Designing a minibinder against a Pediococcus RusA endodeoxyribonuclease

The target is a RusA family crossover junction endodeoxyribonuclease from Pediococcus.

Target sequence: MIKLTIPGEPVSASRPRVTGRGFAFIAEPYRSYKKMAHQVIKKQYSAEPMQGTLHVQIKFYRSVQKRVSKVERLRRLSGVHRPTMKPDIDNLFKAVTDACTGVVWKDDNQIVSTKSEKFYSEEPRVEIYVEEL

Starting binder sequence: QMSDEELERRAAEQLDYFFKHYSADETIRMLTDEIRAARARAAAAAAAEGGEEEEERLRQYVRFLEMMLARLRERLRQ

Folding the sequences together gives this model.
Amino acid sequence: MIKLTIPGEPVSASRPRVTGRGFAFIAEPYRSYKKMAHQVIKKQYSAEPMQGTLHVQIKFYRSVQKRVSKVERLRRLSGVHRPTMKPDIDNLFKAVTDACTGVVWKDDNQIVSTKSEKFYSEEPRVEIYVEEL
Amino acid sequence: QMSDEELERRAAEQLDYFFKHYSADETIRMLTDEIRAARARAAAAAAAEGGEEEEERLRQYVRFLEMMLARLRERLRQ
Repeated sequence: MIKLTIPGEPVSASRPRVTGRGFAFIAEPYRSYKKMAHQVIKKQYSAEPMQGTLHVQIKFYRSVQKRVSKVERLRRLSGVHRPTMKPDIDNLFKAVTDACTGVVWKDDNQIVSTKSEKFYSEEPRVEIYVEEL
Repeated sequence: QMSDEELERRAAEQLDYFFKHYSADETIRMLTDEIRAARARAAAAAAAEGGEEEEERLRQYVRFLEMMLARLRERLRQ
């Protein structure tokens, strides 16, 4: 089992946009997040991309909003309450798997099993666990 | 699911936060009330069909709050 960590607030994937000249581009904040995540992952995983069948677990840690009550803050940081707002977990998953593809594994079609969870933390980050089956 | 070491570290961090923002009396009252509420929710989850995961989460939360309260009381004795 391999563990990788992306620092910072989790960012959801967004669809590429098309310019008036027909060129595709990726909008912020996803464009910058993807570039940073890719570089961070490359520094943590230098072996050949995995080619086997994969189980991928991802934990998304977002910050607690400053305006919540002291009791709600404790409930969120303990995991009793979890994020139930945007960004959606499927878009968060897409962002992370895009950053891993070509580095950690060859193609995300190798992922046959996954578990993704959203949490709160005082240290926003994404934790990625990869296991060859 | 957090180790006891990770729970202890988080409890210390949150107690430091509460010392910055609230009185000791207010913090004791809040922790005591929340422990009581979380224990009641854990007991309800234990009695419910399929409530094992919720019960475990709430029991971990109670341990976390109890660690905060114990550290607070120790600090006040000094």

All structures and outcomes here are computed by a predictive model, and none has been checked by experiment.

1. Tyr22Trp + Tyr61Gln ranks lower than the starting design. Binder Tyr22, in a loop, rests against target Lys70, while Tyr61, in helix 3, lies across target Leu74, Arg75, Ser78 and Val80. The model cannot place the mutant reliably, so its new contacts are unknown. Glutamine may cover that patch less well than a ring does, or tryptophan may fit poorly in the loop; the two effects cannot be separated.

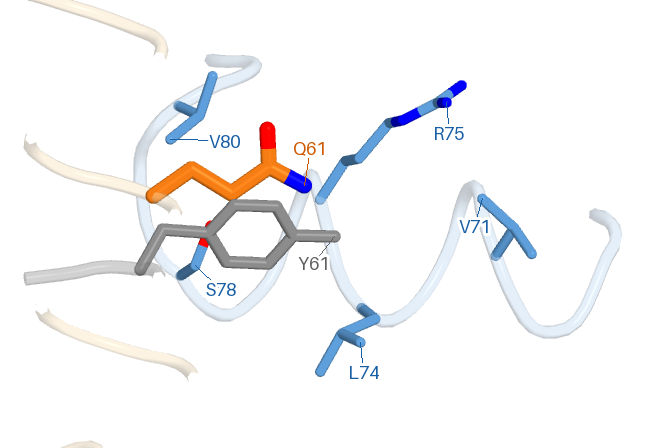
Tyr61Gln beside target Leu74, Arg75, Ser78 and Val80, with the old side chain in gray, the new one in orange and target residues in blue. Each close-up shows one of several predicted models, with close polar atoms joined by dashes; a bond that most other predictions lack is treated as absent in the text.

2. Met2Ile + Tyr17Phe + Gln60Leu + Arg73Leu is less likely to bind than the start, by the model. Originally, binder Tyr17 in helix 1 leans on target Arg73, Met2 and Gln60 graze target Ser78, and the binder's own Arg73 has no stable partner. The mutant has no dependable pose. Three substitutions remove polar groups, which could matter beside such a polar surface, but none can be singled out.

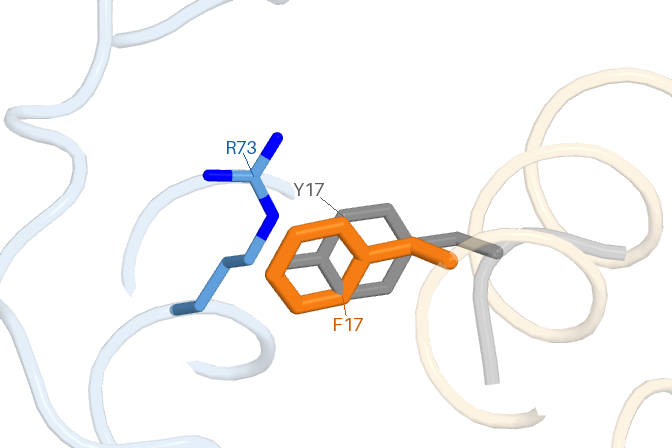
Tyr17Phe next to target Arg73.

3. With Glu34Gly + Ala48Glu, the design ranks lower than the start. Binder Glu34, in helix 2, forms a salt bridge with target Arg75, whereas loop residue Ala48 makes no lasting contact. Glycine removes the charge and tends to destabilize helices, making it the likelier cause, although the mutant's placement is too uncertain to confirm this.

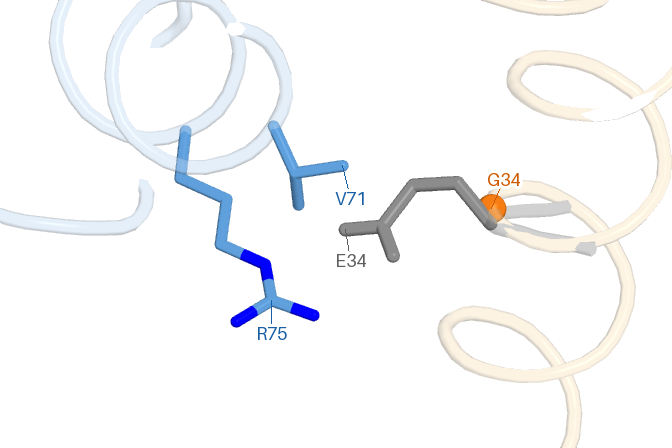
Glu34Gly, laid onto the earlier pose, with target Val71 and Arg75.

4. Tyr61His ranks far higher and becomes the best design so far. The smaller ring in helix 3 keeps the contacts with target Arg75, Ser78 and Val80, gives up Leu74, and adds a hydrogen bond to Ser78. Elsewhere, binder Met2 settles against target Ser78, and binder Arg10 and Gln60 gain hydrogen bonds to the backbone of target Tyr120 and Ser78, respectively. Histidine offers a flat face together with hydrogen-bonding nitrogens, which may help this particular sequence seat against the end of the target helix.

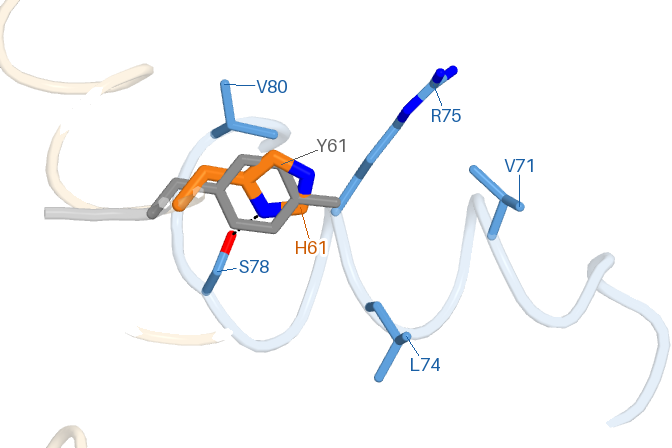
Tyr61His among target Leu74, Arg75, Ser78 and Val80.

5. Arg10Val + Phe18Ile + Met30Trp + His61Tyr ranks far lower than the best design so far. Before the change, binder Arg10 bonds to the backbone of target Leu77 and Tyr120, and binder Phe18 and Met30 both cover target Lys70 and Leu74. No trustworthy pose emerges afterward. Undoing the histidine gain probably contributes, but the mutant also removes arginine's hydrogen-bonding group and reshapes two hydrophobic side chains.

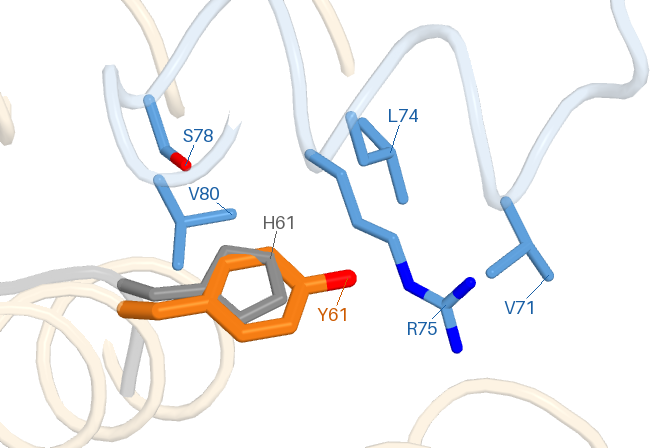
His61Tyr with target Val71, Leu74, Arg75, Ser78 and Val80.

6. By the model, Phe18Arg + Arg41Trp is far less likely to bind. Binder Phe18, in helix 1, had covered target Lys70 and Leu74, and Arg41, in helix 2, sat near the like charge of target Arg75. The binder now adopts a different pose, with Arg18 against target Pro7 and Trp41 against target Glu9, Pro10, Val11, Pro29 and Pro87. A positive charge plausibly suits the original patch poorly, while tryptophan may favor the proline-rich surface. New contacts need not mean a better interface.

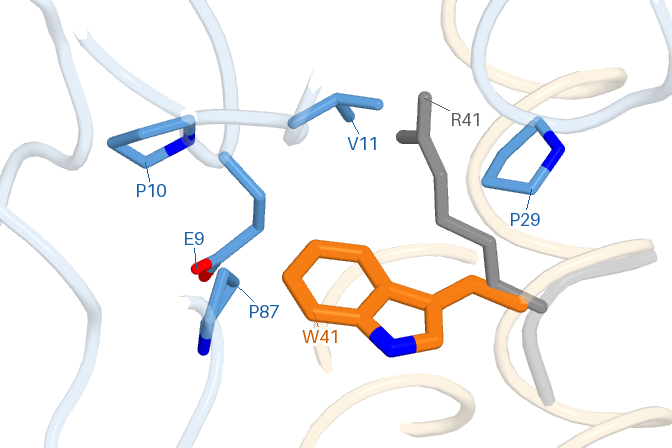
Arg41Trp, with the old binder laid onto the new pose, near target Glu9, Pro10, Val11, Pro29 and Pro87.

7. Lys20Gln + Ser23Ile + Met30Gln + His61Tyr ranks far lower. Binder positions 20 and 23 had no regular target contact, but Met30, in helix 2, lay against target Lys70, Val71 and Leu74. The model finds no convincing arrangement for the mutant. Likely liabilities are a polar amide on that largely hydrophobic patch and the loss of histidine's bond to target Ser78.

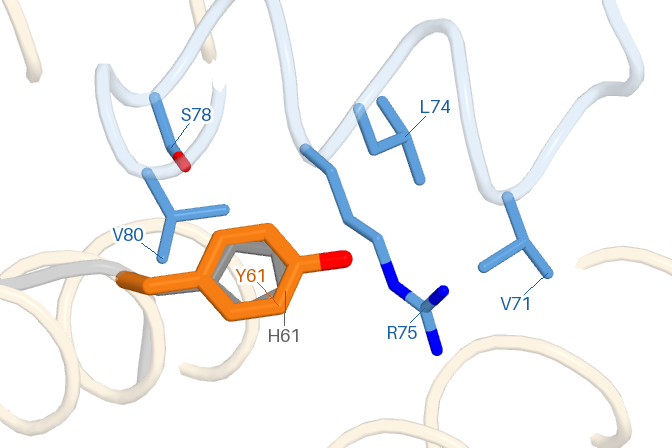
His61Tyr, superimposed on the earlier pose, beside target Leu74, Arg75, Ser78 and Val80.

8. Arg10Leu alone makes the design far less likely to bind, by the model. From helix 1, binder Arg10 reaches the backbone of target Leu77 and Tyr120. Leucine is shorter and its side chain cannot donate hydrogen bonds. Although the mutant's pose is unresolved, this single substitution suggests that those bonds are an important anchor, outweighing any repulsion from nearby target Arg125.

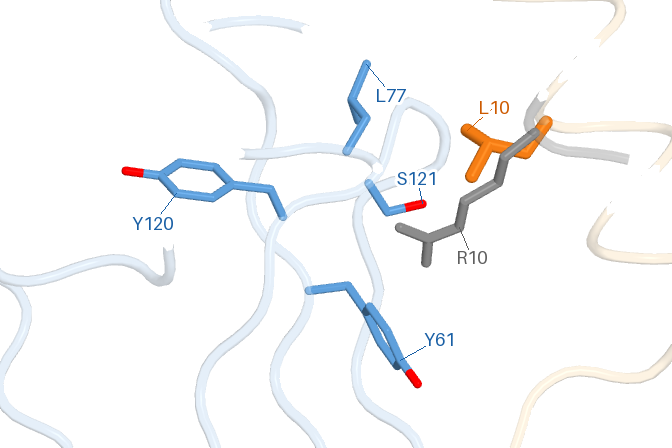
Arg10Leu, laid onto the earlier pose, with target Tyr61, Leu77, Tyr120 and Ser121.

9. The mutant Gln14Trp + Glu26Gln + Arg41Gln + Gln60Asn ranks far lower. Binder Gln14 had hydrogen-bonded to target Arg73 and Glu122, Glu26 had paired with target Lys70, and Gln60 had reached the backbone of target Ser78. Without a reliable new pose, crowding by tryptophan, a lost salt bridge and asparagine's shorter reach all remain possible causes. Any relief from removing the charge of binder Arg41 near target Arg75 does not compensate.

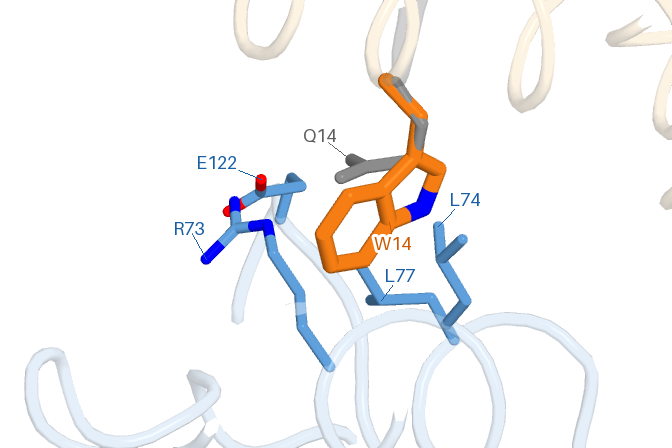
Gln14Trp, placed on the earlier pose, among target Arg73, Leu74, Leu77 and Glu122.

10. For Tyr22Trp + Gln60Tyr, the model finds binding far less likely. Binder Tyr22 had rested on target Lys70, and Gln60, in helix 3, had bonded to the backbone of target Ser78. Both replacements are bulkier and may fit poorly, but the mutant cannot be positioned with confidence. Tryptophan at position 22 has now appeared in two lower-ranked mutants, each time with another substitution, so its own effect is unknown.

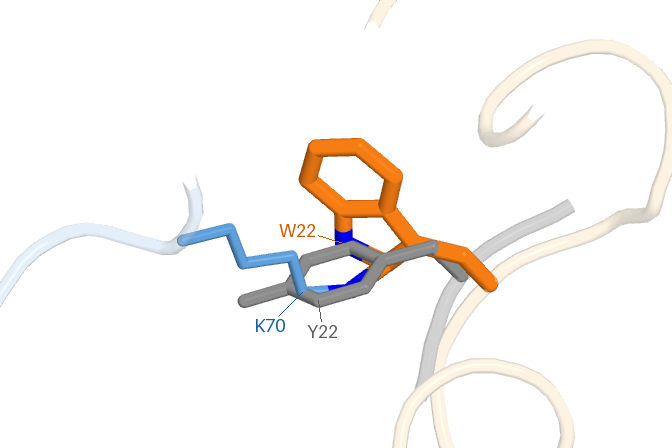
Tyr22Trp beside target Lys70.

11. Glu26Ile ranks lower. In helix 2, binder Glu26 forms a salt bridge with target Lys70, whereas isoleucine only brushes that lysine. The substitution appears to surrender a favorable charge without supplying useful packing in return.

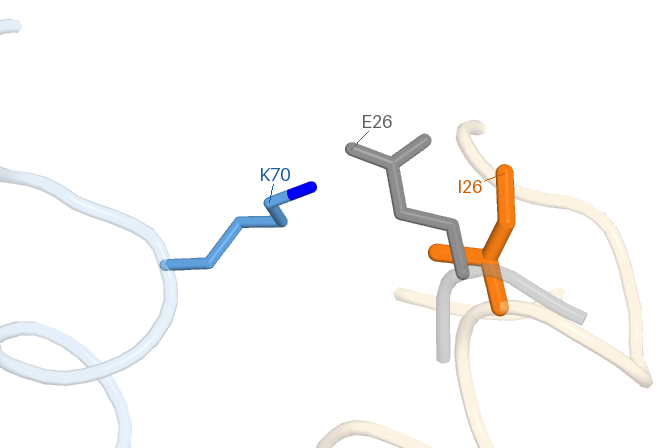
Glu26Ile beside target Lys70.

12. Leu58Glu leaves the design far less likely to bind, according to the model. Binder Leu58, in helix 3, sits against target Val80, and the mutant has no well-defined placement. A carboxylate is a poor partner for valine because it sheds water without gaining a polar interaction. It might also disturb the packing of the binder's own helices.

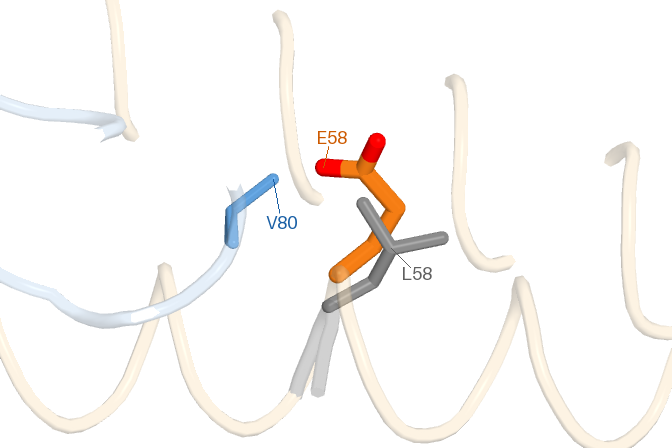
Leu58Glu next to target Val80.

13. Met2Phe + Glu13Gln + Gln14Ala + Arg71Leu ranks higher, and all four substitutions are carried forward. In the binder's opening loop, Phe2 lies on target Phe119, where methionine had met Ser78. In helix 1, Glu13 had faced the like charges of target Glu122 and Glu123; neutral Gln13 rests against the first and hydrogen-bonds to the second. Ala14 gives up glutamine's bonds to target Arg73 and Glu122 and only skims Leu77, while binder position 71 has no steady contact either way. Binder Glu6 and Arg9 also gain salt bridges to target Arg125 and Glu123, respectively, and binder Tyr17 reaches target Glu122. Together, the substitutions seem to fit helix 1 better against the target's strands and their connecting loop.

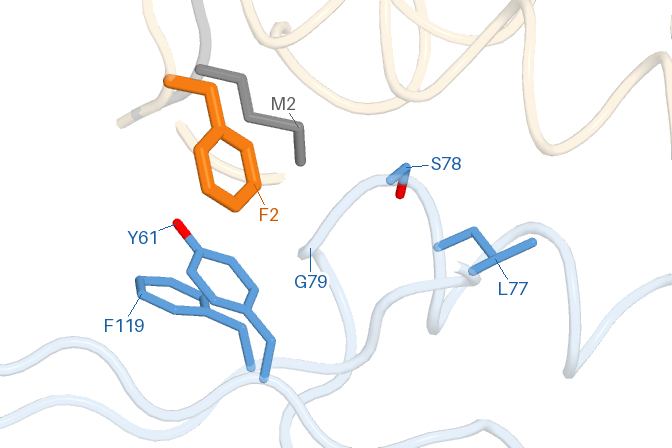
Met2Phe with target Tyr61, Leu77, Ser78, Gly79 and Phe119.

14. His21Arg + His61Tyr ranks about the same, so the best design so far is unchanged. Binder position 21 has no consistent partner before or after. Tyr61 still covers target Arg75, Ser78 and Val80, but the hydrogen bonds from binder positions 61 and 60 to Ser78 disappear. A new bond from binder Tyr17 to target Arg73 and closer contact between binder Ala14 and target Leu77 may compensate. Histidine's advantage therefore seems to depend on context, perhaps mattering less once helix 1 is better anchored.

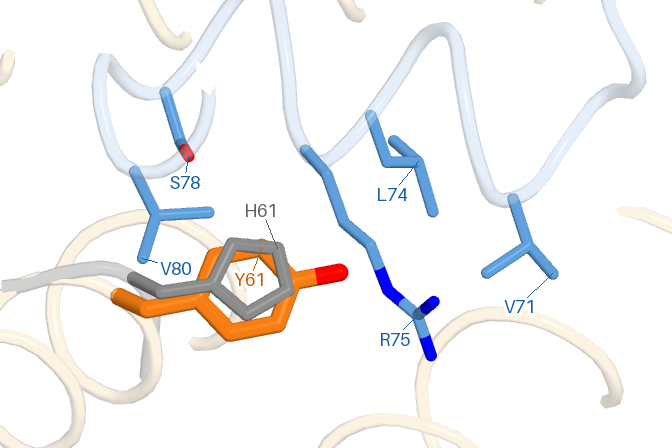
His61Tyr facing target Leu74, Arg75, Ser78 and Val80.

15. Thr27Ile + Met30Leu is more likely to bind, by the model, and becomes the best design so far. Both positions lie in helix 2. Binder Leu30 covers target Lys70 and Leu74 as methionine did, position 27 still has no steady target contact, and the salt bridge from binder Glu26 to target Lys70 is lost. These contacts do not explain the gain. Better packing within the binder, or leucine's lower flexibility, is a possibility.

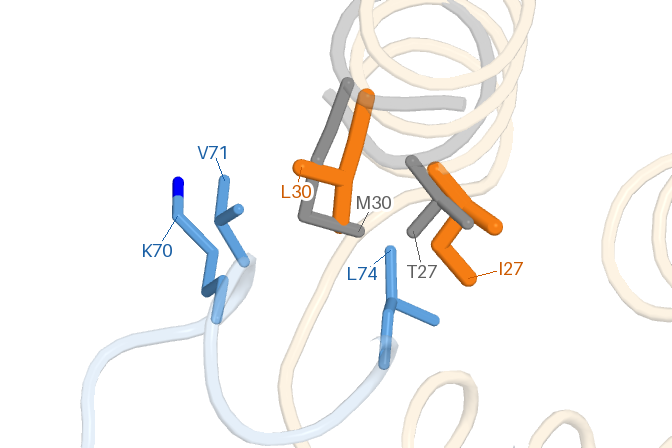
Thr27Ile + Met30Leu with target Lys70, Val71 and Leu74.

16. Ala14Gln ranks far lower than the best design so far. Binder Ala14 only grazes target Leu77 and Glu122, whereas glutamine presses on Leu77 and regains hydrogen bonds to target Arg73 and Glu122. Binder Phe2 and Leu58 gain contacts too, but Gln13 and Tyr17 lose their packing against target Glu122, and binder Leu31 leaves target Leu74. A small residue here probably lets its neighbors approach the target, which can be worth more than hydrogen bonds of its own.

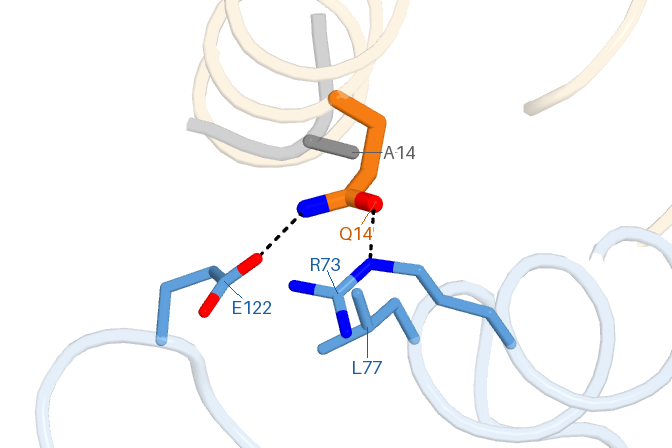
Ala14Gln among target Arg73, Leu77 and Glu122.

17. Arg9Phe + Gln13Glu makes binding less likely in the model. Binder Arg9 had formed a salt bridge with target Glu123, and phenylalanine finds no lasting partner. Binder Gln13 had hydrogen-bonded to the same glutamate, and Glu13 instead sets a negative charge beside it. Both substitutions plausibly weaken the match between helix 1 and this acidic patch, though their shares are unknown.

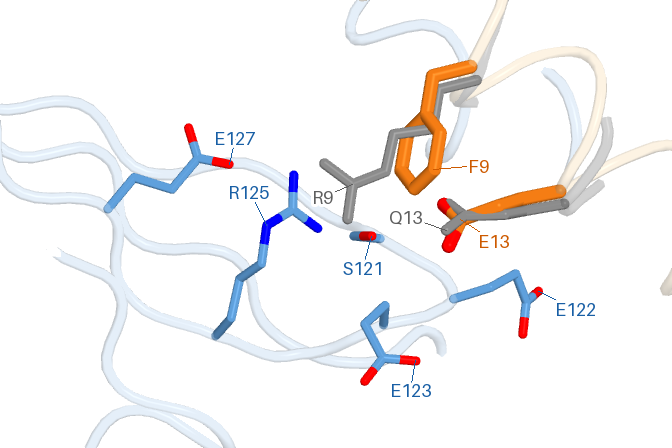
Arg9Phe + Gln13Glu near target Glu122, Glu123 and Arg125.

18. Phe2Ala + Leu7Asn + His61Gln + Phe64Ser ranks far lower. Binder position 2 loses target Phe119, and position 7 loses its light touch on target Ser78. In helix 3, Gln61 retains only target Val80, now with a backbone hydrogen bond, and Ser64 scarcely reaches target Ser78, where phenylalanine covered both Leu77 and Ser78. The pose shifts: binder Glu6 trades target Arg125 for Lys59 and Tyr61, binder Arg9 loses its salt bridge, and Arg10 loses its bond to target Leu77. Removing three rings at once probably takes away the surfaces that hold the binder in register.

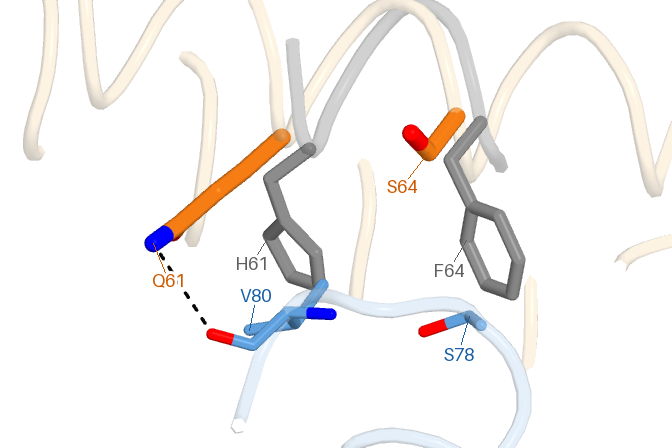
His61Gln + Phe64Ser, with the old binder laid onto the new pose, beside target Ser78 and Val80.

The best design overall is mutant 15, which carries Met2Phe + Glu13Gln + Gln14Ala + Thr27Ile + Met30Leu + Tyr61His + Arg71Leu. It ranks far higher than the start, and its interface is predicted with confidence.

Final binder sequence: QFSDEELERRAAQALDYFFKHYSADEIIRLLTDEIRAARARAAAAAAAEGGEEEEERLRQHVRFLEMMLALLRERLRQ

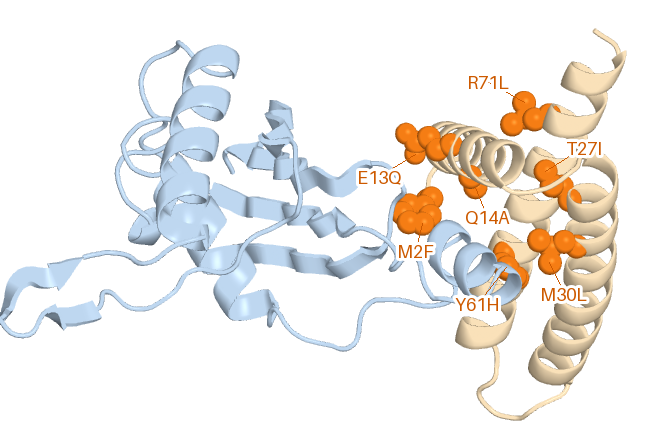
The whole final complex, with the target in pale blue, the binder in pale orange and the side chains that differ from the start as orange spheres.

The predictions favor a binder that covers the target helix from Lys70 to Ser78 with hydrophobic and aromatic side chains. Binder Phe18, Leu30, Leu31, Leu65 and Met68 surround target Leu74, while binder Phe64 covers target Leu77 and Ser78. At binder position 61 they favor a ring: histidine adds a hydrogen bond to target Ser78, although tyrosine does about as well in one later design.

Along helix 1, they favor arginine at position 10 to bond with the target backbone, and small alanine at position 14. Evidence from combined substitutions also supports Arg9 and neutral Gln13 opposite the target's acidic Glu122 and Glu123, Phe2 against target Phe119, and, in helix 2, Glu34 opposite target Arg75.

The clearest things to avoid, by the model, are a hydrophobic replacement for binder Arg10, glutamine at position 14 in the final design, a negative charge at position 58 and, less strongly, isoleucine in place of Glu26. Grouped substitutions also argue against placing charged or polar residues at positions 18 and 30, and against stripping the rings from positions 2, 61 and 64.